Tuning a minibinder for a Flavobacterium DUF4469 protein

The target, a DUF4469 domain-containing protein from Flavobacterium: MKKFETKIINVTLPAANSTVDSTSIKLPDGKVIGIAQVNTGNTSGEIINLSILNNGNEVLSPSDLSFSKQQPGGGFLNSLRPVDFEGGYEYNIRLSAYTPSRANNITVQVLFAVVTNQDSSKC

The starting binder, 86 residues long: SEESEEERIKREIRRVVVGGMRSFIRYLRKKLDDIDIEELEKILIKQFALRYLFAMGYTDEEAEKLSEEEKDKVVEELEEEYKKSQ

Predicted structure:
């Protein structure tokens, strides 16, 4: 029997002297079928690329992310990104920028939706 | 009744968070023909409460320090907003 699971992770790109930062996460066994993301700190509205890699192989293209300008009152945009790749591995979640510095740390919260291949724990 | 600027901002953040949750559920329904929507909603509302806190400016540490009662209130308010938007 398949189960539905979620994982959530925050990845931060520092404000100063940083063009790239990443965090690794092990995703549950199963098929990763969706990603929802939100972000804070990008007050200038510059392009920040989100990519996901497994052993250097991109499973999510870095050109797929655009950040909206944050506004008082909850101007966050939830971006839905359809995906279809296997979980069960360690993935590197990477943020990259075209500029070396910005006004604030930029944090992206990524939610993964995974359909688990494992049956219930009867075995 | 009269709503403060702060309360208006909180309500708008709840609306945006719920909107994102609804869009994500709509997508997942297309991908999974046999998914239990009620169970999916239960799982996701708790995760999207974290998005609300994130949008309100909480760090992970600050969110971890919230009492269970405070976390439950966030979930309850999001559930109310989600039901109103249907």
């Amino acid at each position: 029997m398949k189960k539905f699971e979620t994982k959530i992770i925050n990845v931060t790109l520092p404000a100063a002297n940083s063009t790239v930062d990443s965090t690794s996460i092990k995703l549950p066994d199963g098929k990763v079928i969706g990603i929802a993301q939100v972000n804070t700190g990008n007050t200038s509205g510059e392009i920040i690329n989100l990519s996901i890699l497994n052993n250097g192989n991109e499973v999510l293209s870095p050109s797929d992310l655009s950040f909206s300008k944050q506004q008082p009152g909850g101007g966050f945009l939830n971006s839905l990104r359809p995906v279809d790749f296997e979980g069960g591995y360690e993935y590197n979640i990477r943020l990259s920028a075209y500029t070396p510095s910005r006004a604030n740390n930029i944090t992206v919260q990524v939610l993964f939706a995974v359909v688990t291949n494992q049956d219930s724990s009867k075995c | 009744s009269e709503e403060s600027e702060e309360e208006r901002i909180k309500r708008e953040i709840r609306r945006v968070v719920v909107g994102g949750m609804r869009s994500f559920i709509r997508y997942l329904r297309k991908k999974l023909d046999d998914i239990d929507i009620e169970e999916l909603e239960k799982i996701l509302i708790k995760q999207f409460a974290l998005r609300y806190l994130f949008a309100m400016g909480y760090t992970d540490e600050e969110a971890e320090k919230l009492s269970e009662e405070e976390k439950d209130k966030v979930v309850e308010e999001l559930e109310e907003e989600y039901k109103k938007s249907q």

The site is mostly a surface of target strands, with hydrophobic residues such as F4, I8, I33, V38 and L111, polar ones such as T6, N10 and Q109, and F76 on a neighbouring loop. The binder lays its first two helices and their connecting loop across this surface, and its third helix reaches target N10.

All structures and binding effects here are predicted by computer, and none has been measured. Every swap is in the binder, and each variant is compared with the parent, the best design up to that point.

Problem 1. What does F54L, in the second helix, do?

Solution. Computed binding goes down. Binder F54 spreads its ring over target V38, N39, T40, T107 and Q109, whereas the leucine variant cannot be placed on the target with confidence. A smaller, branched side chain probably covers this broad patch less well. The starting design remains the parent.

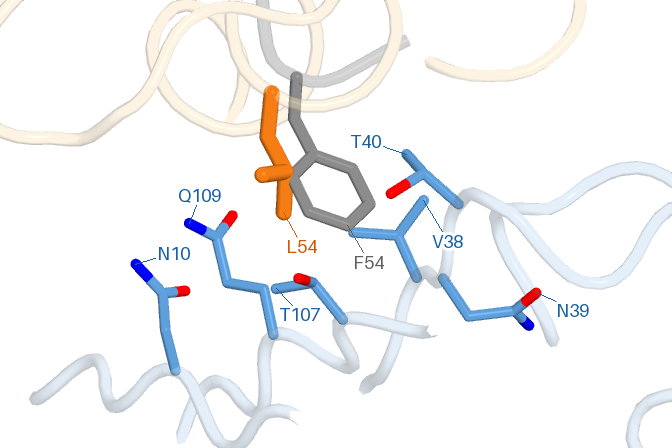
F54L beside target N10, V38, N39, T40, T107 and Q109, with the old side chain gray, the new one orange and target residues blue. Each close-up shows one of several predicted models, with close polar atoms joined by dashes; only those that persist from model to model count as bonds in the text.

Problem 2. How does I43T, in the same helix, fare?

Solution. It is predicted to strengthen binding, and the variant becomes the parent. Both isoleucine and threonine rest against target F4. Threonine keeps the branched shape while being smaller and more polar, but the unchanged contact does not explain the gain.

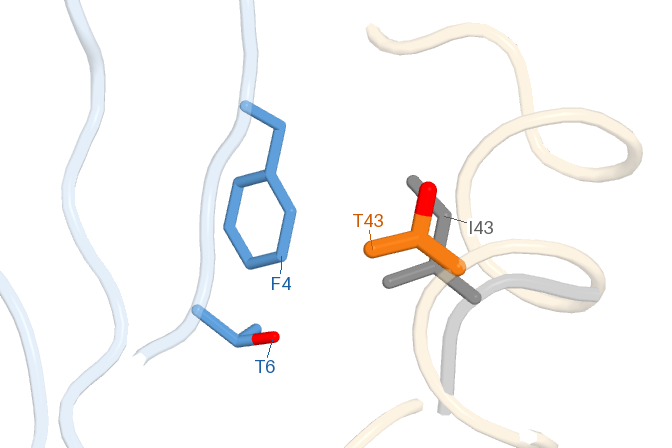
I43T with target F4 and T6.

Problem 3. What follows from I13T, in the first helix?

Solution. This variant is predicted to bind worse and is set aside. Binder I13 only grazes target P72, and threonine makes no lasting contact. Binder V16 and F54 also lose touch with target F76, so the effect may be indirect, through the way the binder meets that loop.

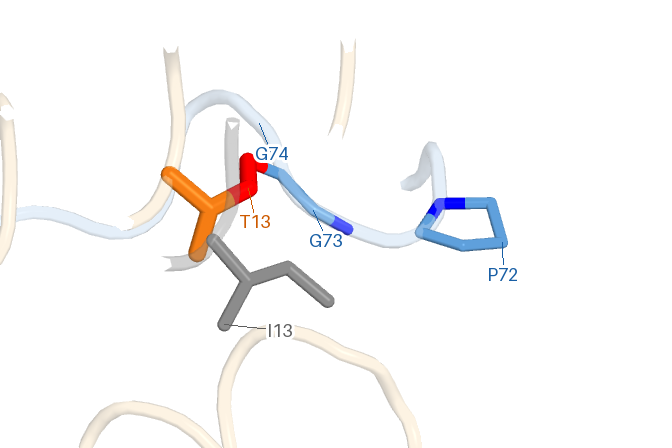
I13T near target P72, G73 and G74.

Problem 4. What happens with D34A, in the loop between the first two helices?

Solution. Computed binding falls sharply, so the parent stays. Binder D34 forms a salt bridge with target K2. Alanine has no charge to offer, and the predicted complex becomes uncertain. The charge pair may anchor the loop in this parent, or aspartate may help shape the loop itself.

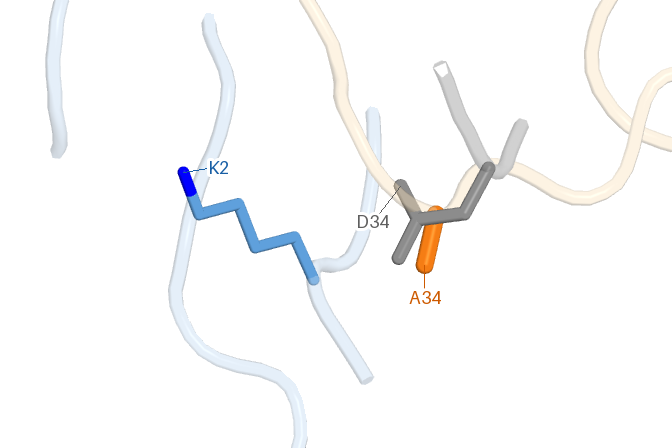
D34A and target K2.

Problem 5. How does the binder respond to three tyrosines, K31Y+L32Y+F54Y?

Solution. It is predicted to bind far worse, and the swaps are dropped. In the parent, K31 brushes target I33, L32 lies against target I33 and V115, and F54 covers the patch around target V38. No reliable arrangement emerges for the variant. Added bulk or hydroxyl groups could disturb either area, but no single swap can be blamed.

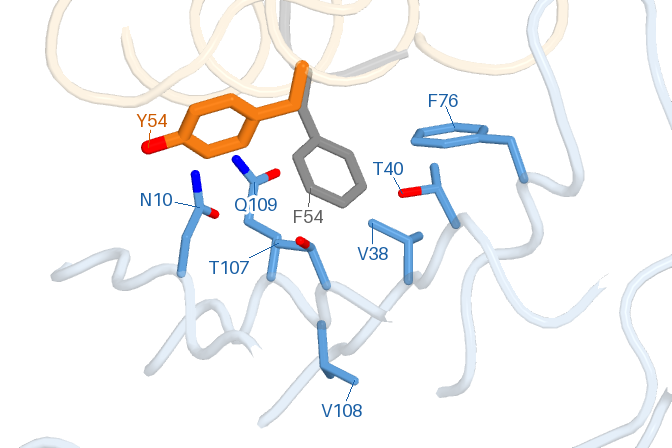
F54Y, laid onto the parent's pose, with target N10, V38, T40, F76, T107, V108 and Q109.

Problem 6. What is the effect of G19L+L40M+Q47S, spread over the first two helices?

Solution. Computed binding goes up by a large margin, and all three swaps carry forward. Binder S47 keeps glutamine's hydrogen bond to target T6, though it gives up the packing against T6 and L111. Binder M40 touches target F4 as leucine did. Position 19 stays out of contact, but leucine generally suits a helix better than glycine.

Elsewhere, binder D33 gains a salt bridge to target K2, D34 gains a backbone hydrogen bond to it, and T43 reaches target T6, while some contacts with target F76 and A36 fade. The binder may settle more closely against the first strand, although the credit belongs to the set.

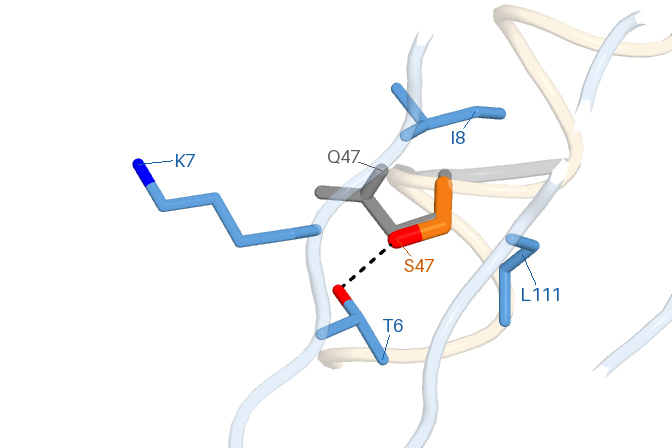
Q47S with target T6, K7, I8 and L111.

Problem 7. What does L19F+F48Y+D60N, one swap in each helix, do?

Solution. Computed binding is about unchanged, and the parent is kept. Position 19 still makes no lasting contact. Binder Y48 holds on to target L111 but loses N78. Binder N60 hydrogen-bonds to target N10 just as aspartate does, which suggests that this contact needs no negative charge.

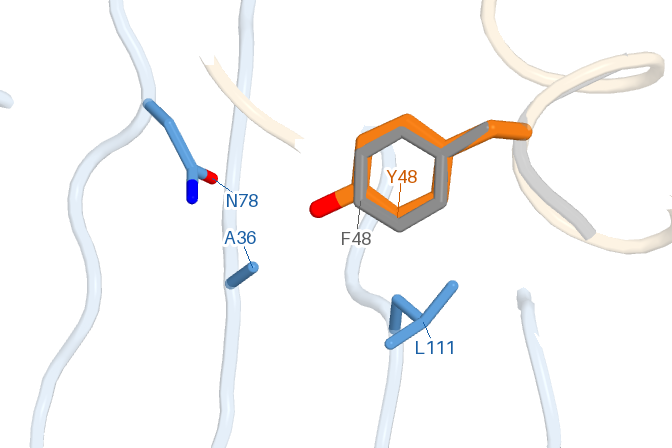
F48Y with target A36, N78 and L111.

Problem 8. What comes of G20T+D36I+M40E, in the first helix, loop and second helix?

Solution. The set is predicted to weaken binding greatly and is discarded. The parent's G20 makes a backbone hydrogen bond to target N78, its D36 skims target M1, and its M40 leans on target F4. The variant has no dependable placement. Threonine might crowd the close backbone approach, and glutamate is a poor partner for a hydrophobic ring, but these possibilities are not separated.

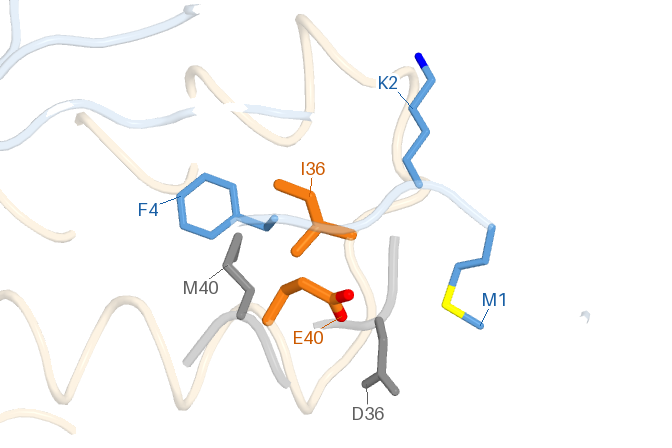
M40E and D36I with target M1, K2 and F4.

Problem 9. How does R51P+F54L+A55S, all in the second helix, compare?

Solution. Computed binding drops steeply, leaving the parent in place. Binder R51 lies along target A36, Q37 and V38 and hydrogen-bonds to target A36, N78 and Q109. Proline retains only a touch on Q109. Binder L54 loses the whole patch that phenylalanine covered, and S55 loses target F76. This agrees with the earlier cost of F54L, though the other swaps may contribute.

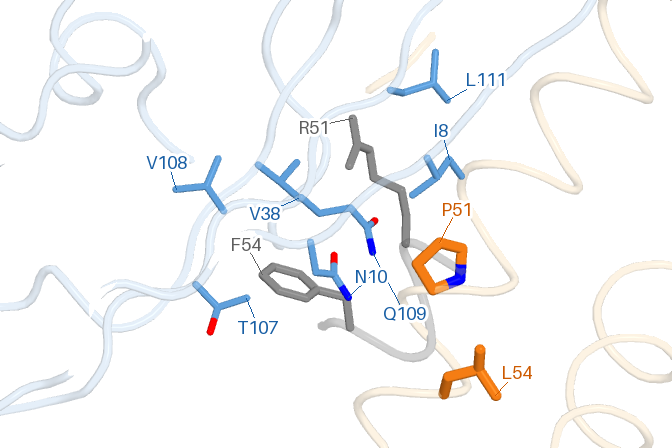
R51P and F54L with target I8, N10, V38, T107, V108, Q109 and L111.

Problem 10. What about L28E+R51K+A55K, which changes the first two helices?

Solution. The variant is predicted to bind much worse and is not kept. Binder L28 sits against target F4 and I33, whereas glutamate leaves them for target P82. Binder K51 preserves much of arginine's packing but only its hydrogen bond to the target Q109 backbone. Binder K55 moves from target F76 to V38 and the N39 backbone. The whole binder shifts, and its F24 loses target G34 and L111. Charging a hydrophobic contact at 28 is a plausible cause, though it is not tested alone.

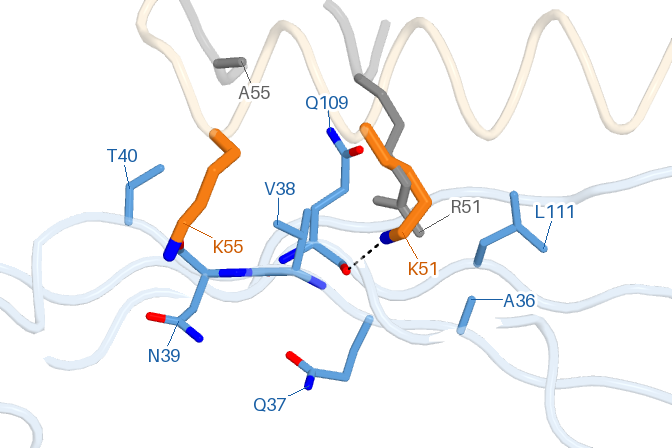
R51K and A55K with target A36, Q37, V38, N39, T40, Q109 and L111.

Problem 11. What does K31R, at the end of the first helix, do?

Solution. Computed binding holds roughly level, so the parent stays. Binder K31 touches target I33, while arginine keeps the charge but lets that contact go. The contact seems to matter little.

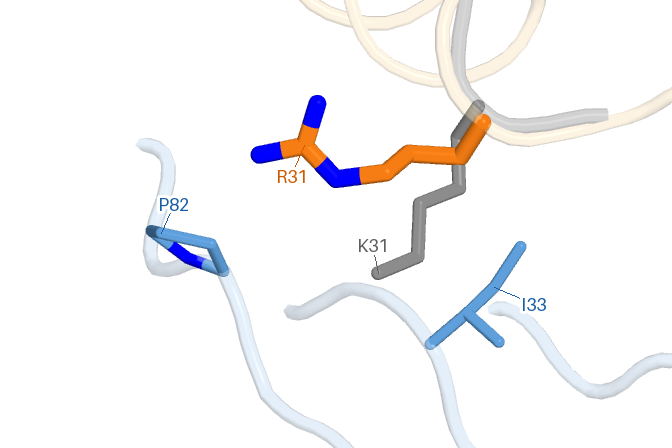
K31R with target I33 and P82.

Problem 12. What happens with R51P by itself?

Solution. It is predicted to bind about as well as the parent, which is retained. Arginine's hydrogen bonds disappear, and proline meets target I8 and F76 instead. Binder F24 also gains target A36, while a few other contacts lapse. New packing may offset the losses, even though proline usually strains a helix. The steep drop in Problem 9 therefore seems to need F54L, A55S or their combination with proline.

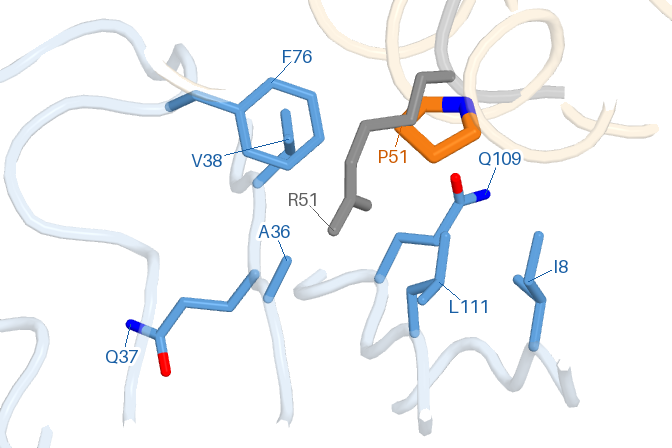
R51P with target I8, A36, Q37, V38, F76, Q109 and L111.

Problem 13. How does S23D+S47D+F54M, across the first two helices, fare?

Solution. A large fall in computed binding rules it out as the next parent. Position 23 grazes target L80 either way. Binder D47 keeps the hydrogen bond to target T6 but brings a charge against target I8 and L111, and binder L50 loses I8. Binder M54 covers most of phenylalanine's patch, missing target N10 and adding V108. A partly buried charge or the missing ring could be costly even though many contacts survive.

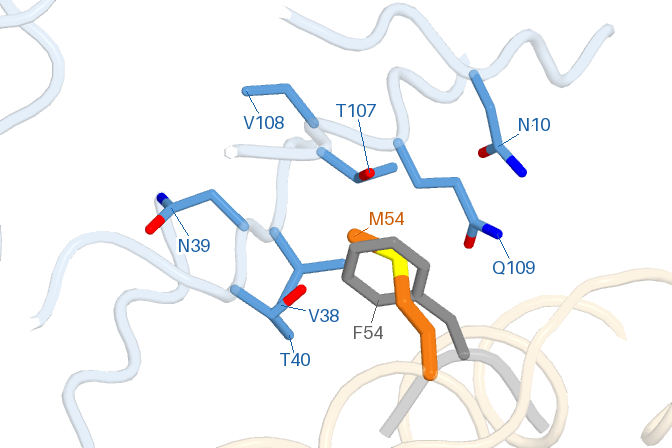
F54M with target N10, V38, N39, T40, T107, V108 and Q109.

Problem 14. What is the result of I13T+I35V+A55L, in the first helix, loop and second helix?

Solution. Computed binding goes up, and this variant becomes the parent. Binder V35 contacts target K2 where isoleucine touched F4. Binder L55 reaches target V38, a good hydrophobic match, where alanine touched F76. Binder F24 also gains target A36, and F54 gains V108. No swap can be credited alone. I13T was unfavorable earlier, but position 13 is now out of contact with either side chain, so its cost may have vanished or been outweighed.

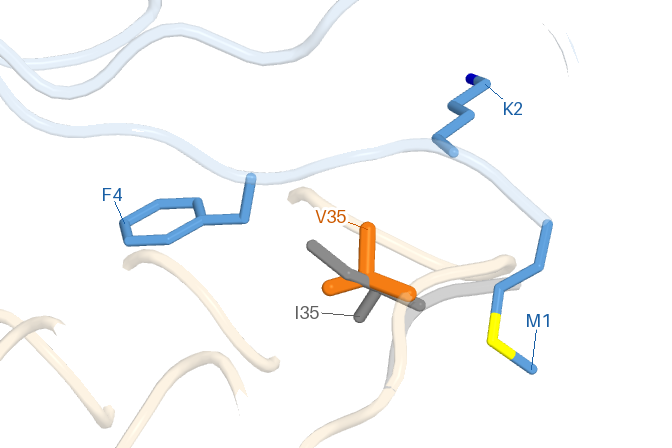
I35V with target M1, K2 and F4.

Problem 15. What does D34W+D36I+L44Y, in the loop and second helix, do?

Solution. These swaps are predicted to weaken binding severely and are left behind. Binder W34 rests against target K2 but lacks the backbone hydrogen bond that D34 makes there. Binder I36 loses a faint contact with target M1. Binder Y44 adds target T6 to leucine's contact with F4, while binder F24 moves off target G34 and A36 and onto F4 and T6. The larger side chains may be upsetting the fit.

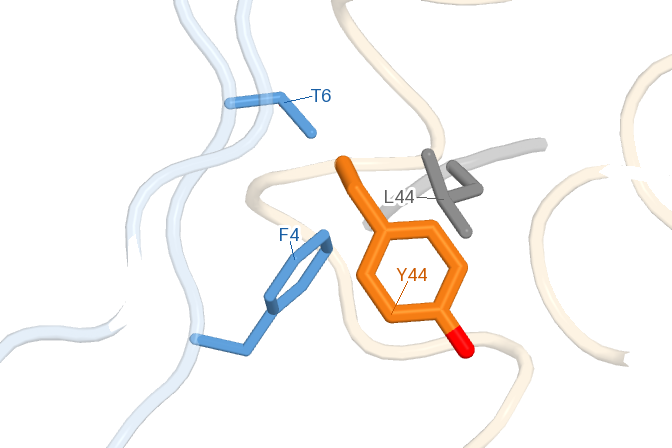
L44Y with target F4 and T6.

Problem 16. How does D36L+S47Y+L50M, in the same region, compare?

Solution. Computed binding goes down, and the parent stands. Binder Y47 lies against target T6 and I8 without serine's hydrogen bond, and M50 touches target I8 as leucine does. Binder L36 gains target K2 and K3, but D34 loses its backbone bond to K2 and L32 loses target V115. The added packing apparently fails to repay these losses.

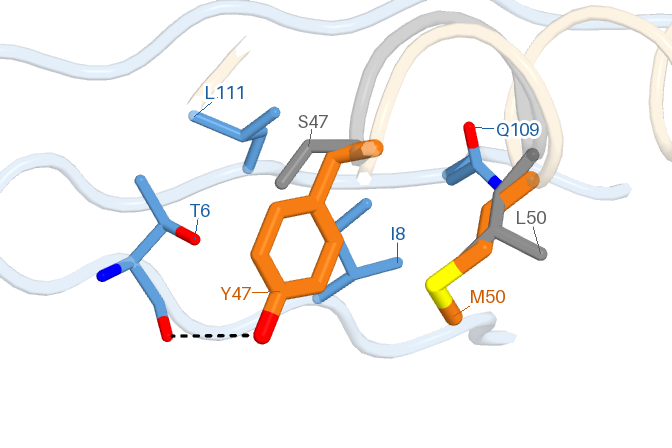
S47Y and L50M with target T6, I8, Q109 and L111.

Problem 17. What follows from S23L, in the first helix?

Solution. There is no appreciable change in computed binding, and the swap is not adopted. Serine and leucine both just skim target L80, so the larger side chain adds little packing. A new hydrogen bond from binder D34 to the target M1 backbone brings no clear benefit.

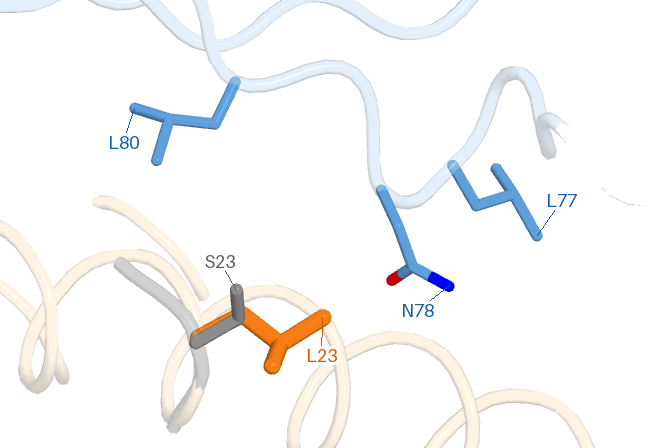
S23L with target L77, N78 and L80.

Problem 18. What does D33P, in the connecting loop, do?

Solution. The variant is predicted to bind worse and is dropped. Binder D33 has only a light contact with target K2, and proline has no lasting one. Next door, binder D34 loses target M1 and its backbone bond to K2. Proline probably restricts the loop to a less suitable shape, and new contacts with target E5 and Q109 do not appear to compensate.

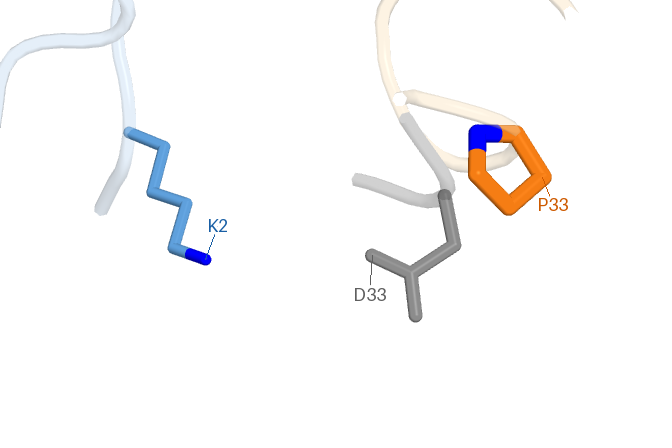
D33P and target K2.

Problem 19. How does K42R, in the second helix, fare?

Solution. Computed binding stays about the same, as expected when the charge is conserved and neither side chain keeps hold of the target. The parent is kept.

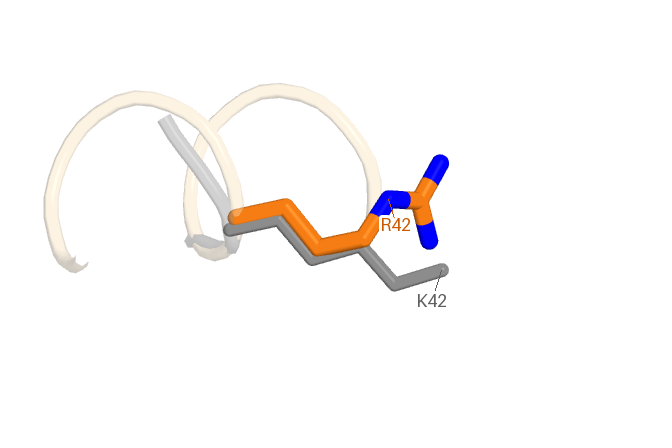
K42R, with no target residue near enough to be drawn.

The best design overall is the variant from Problem 14, which carries I13T+G19L+I35V+L40M+I43T+Q47S+A55L. It is predicted to bind far better than the start, and its interface is modelled with confidence.

Its sequence: SEESEEERIKRETRRVVVLGMRSFIRYLRKKLDDVDIEEMEKTLIKSFALRYLFLMGYTDEEAEKLSEEEKDKVVEELEEEYKKSQ

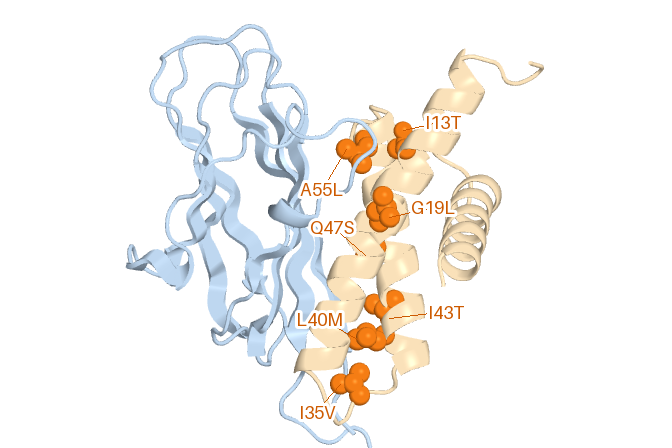
The final complex, with the target pale blue, the binder pale orange and side chains that differ from the start as orange spheres.

The predictions favor phenylalanine at binder position 54, covering the target patch around V38, T107 and Q109. Every variant that replaces it has lower computed binding, though only leucine is tested alone. Binder F24, Y27, L28 and L32 supply hydrophobic packing around target I33, L80, L111 and V115, and F48, L50 and L55 meet target L111, I8 and V38. Support for these comes mostly from the modelled contacts.

Along the target's first strand, the predictions favor hydrophobic M40 and L44 with a small T43 against target F4, and a small, uncharged hydrogen-bonding residue at 47 facing target T6. They also favor aspartate at 34, in a loop whose backbone can bond to target K2. There is more freedom at binder positions 23, 31, 42 and 60, and even at the richly connected R51.

The changes to avoid, on these predictions, are losing F54 or D34 and putting proline at 33. Less certainly, because they come only in combinations, charges at 28, 40 or 47 and bulky rings at 32, 34, 44 or 47 also look unfavorable.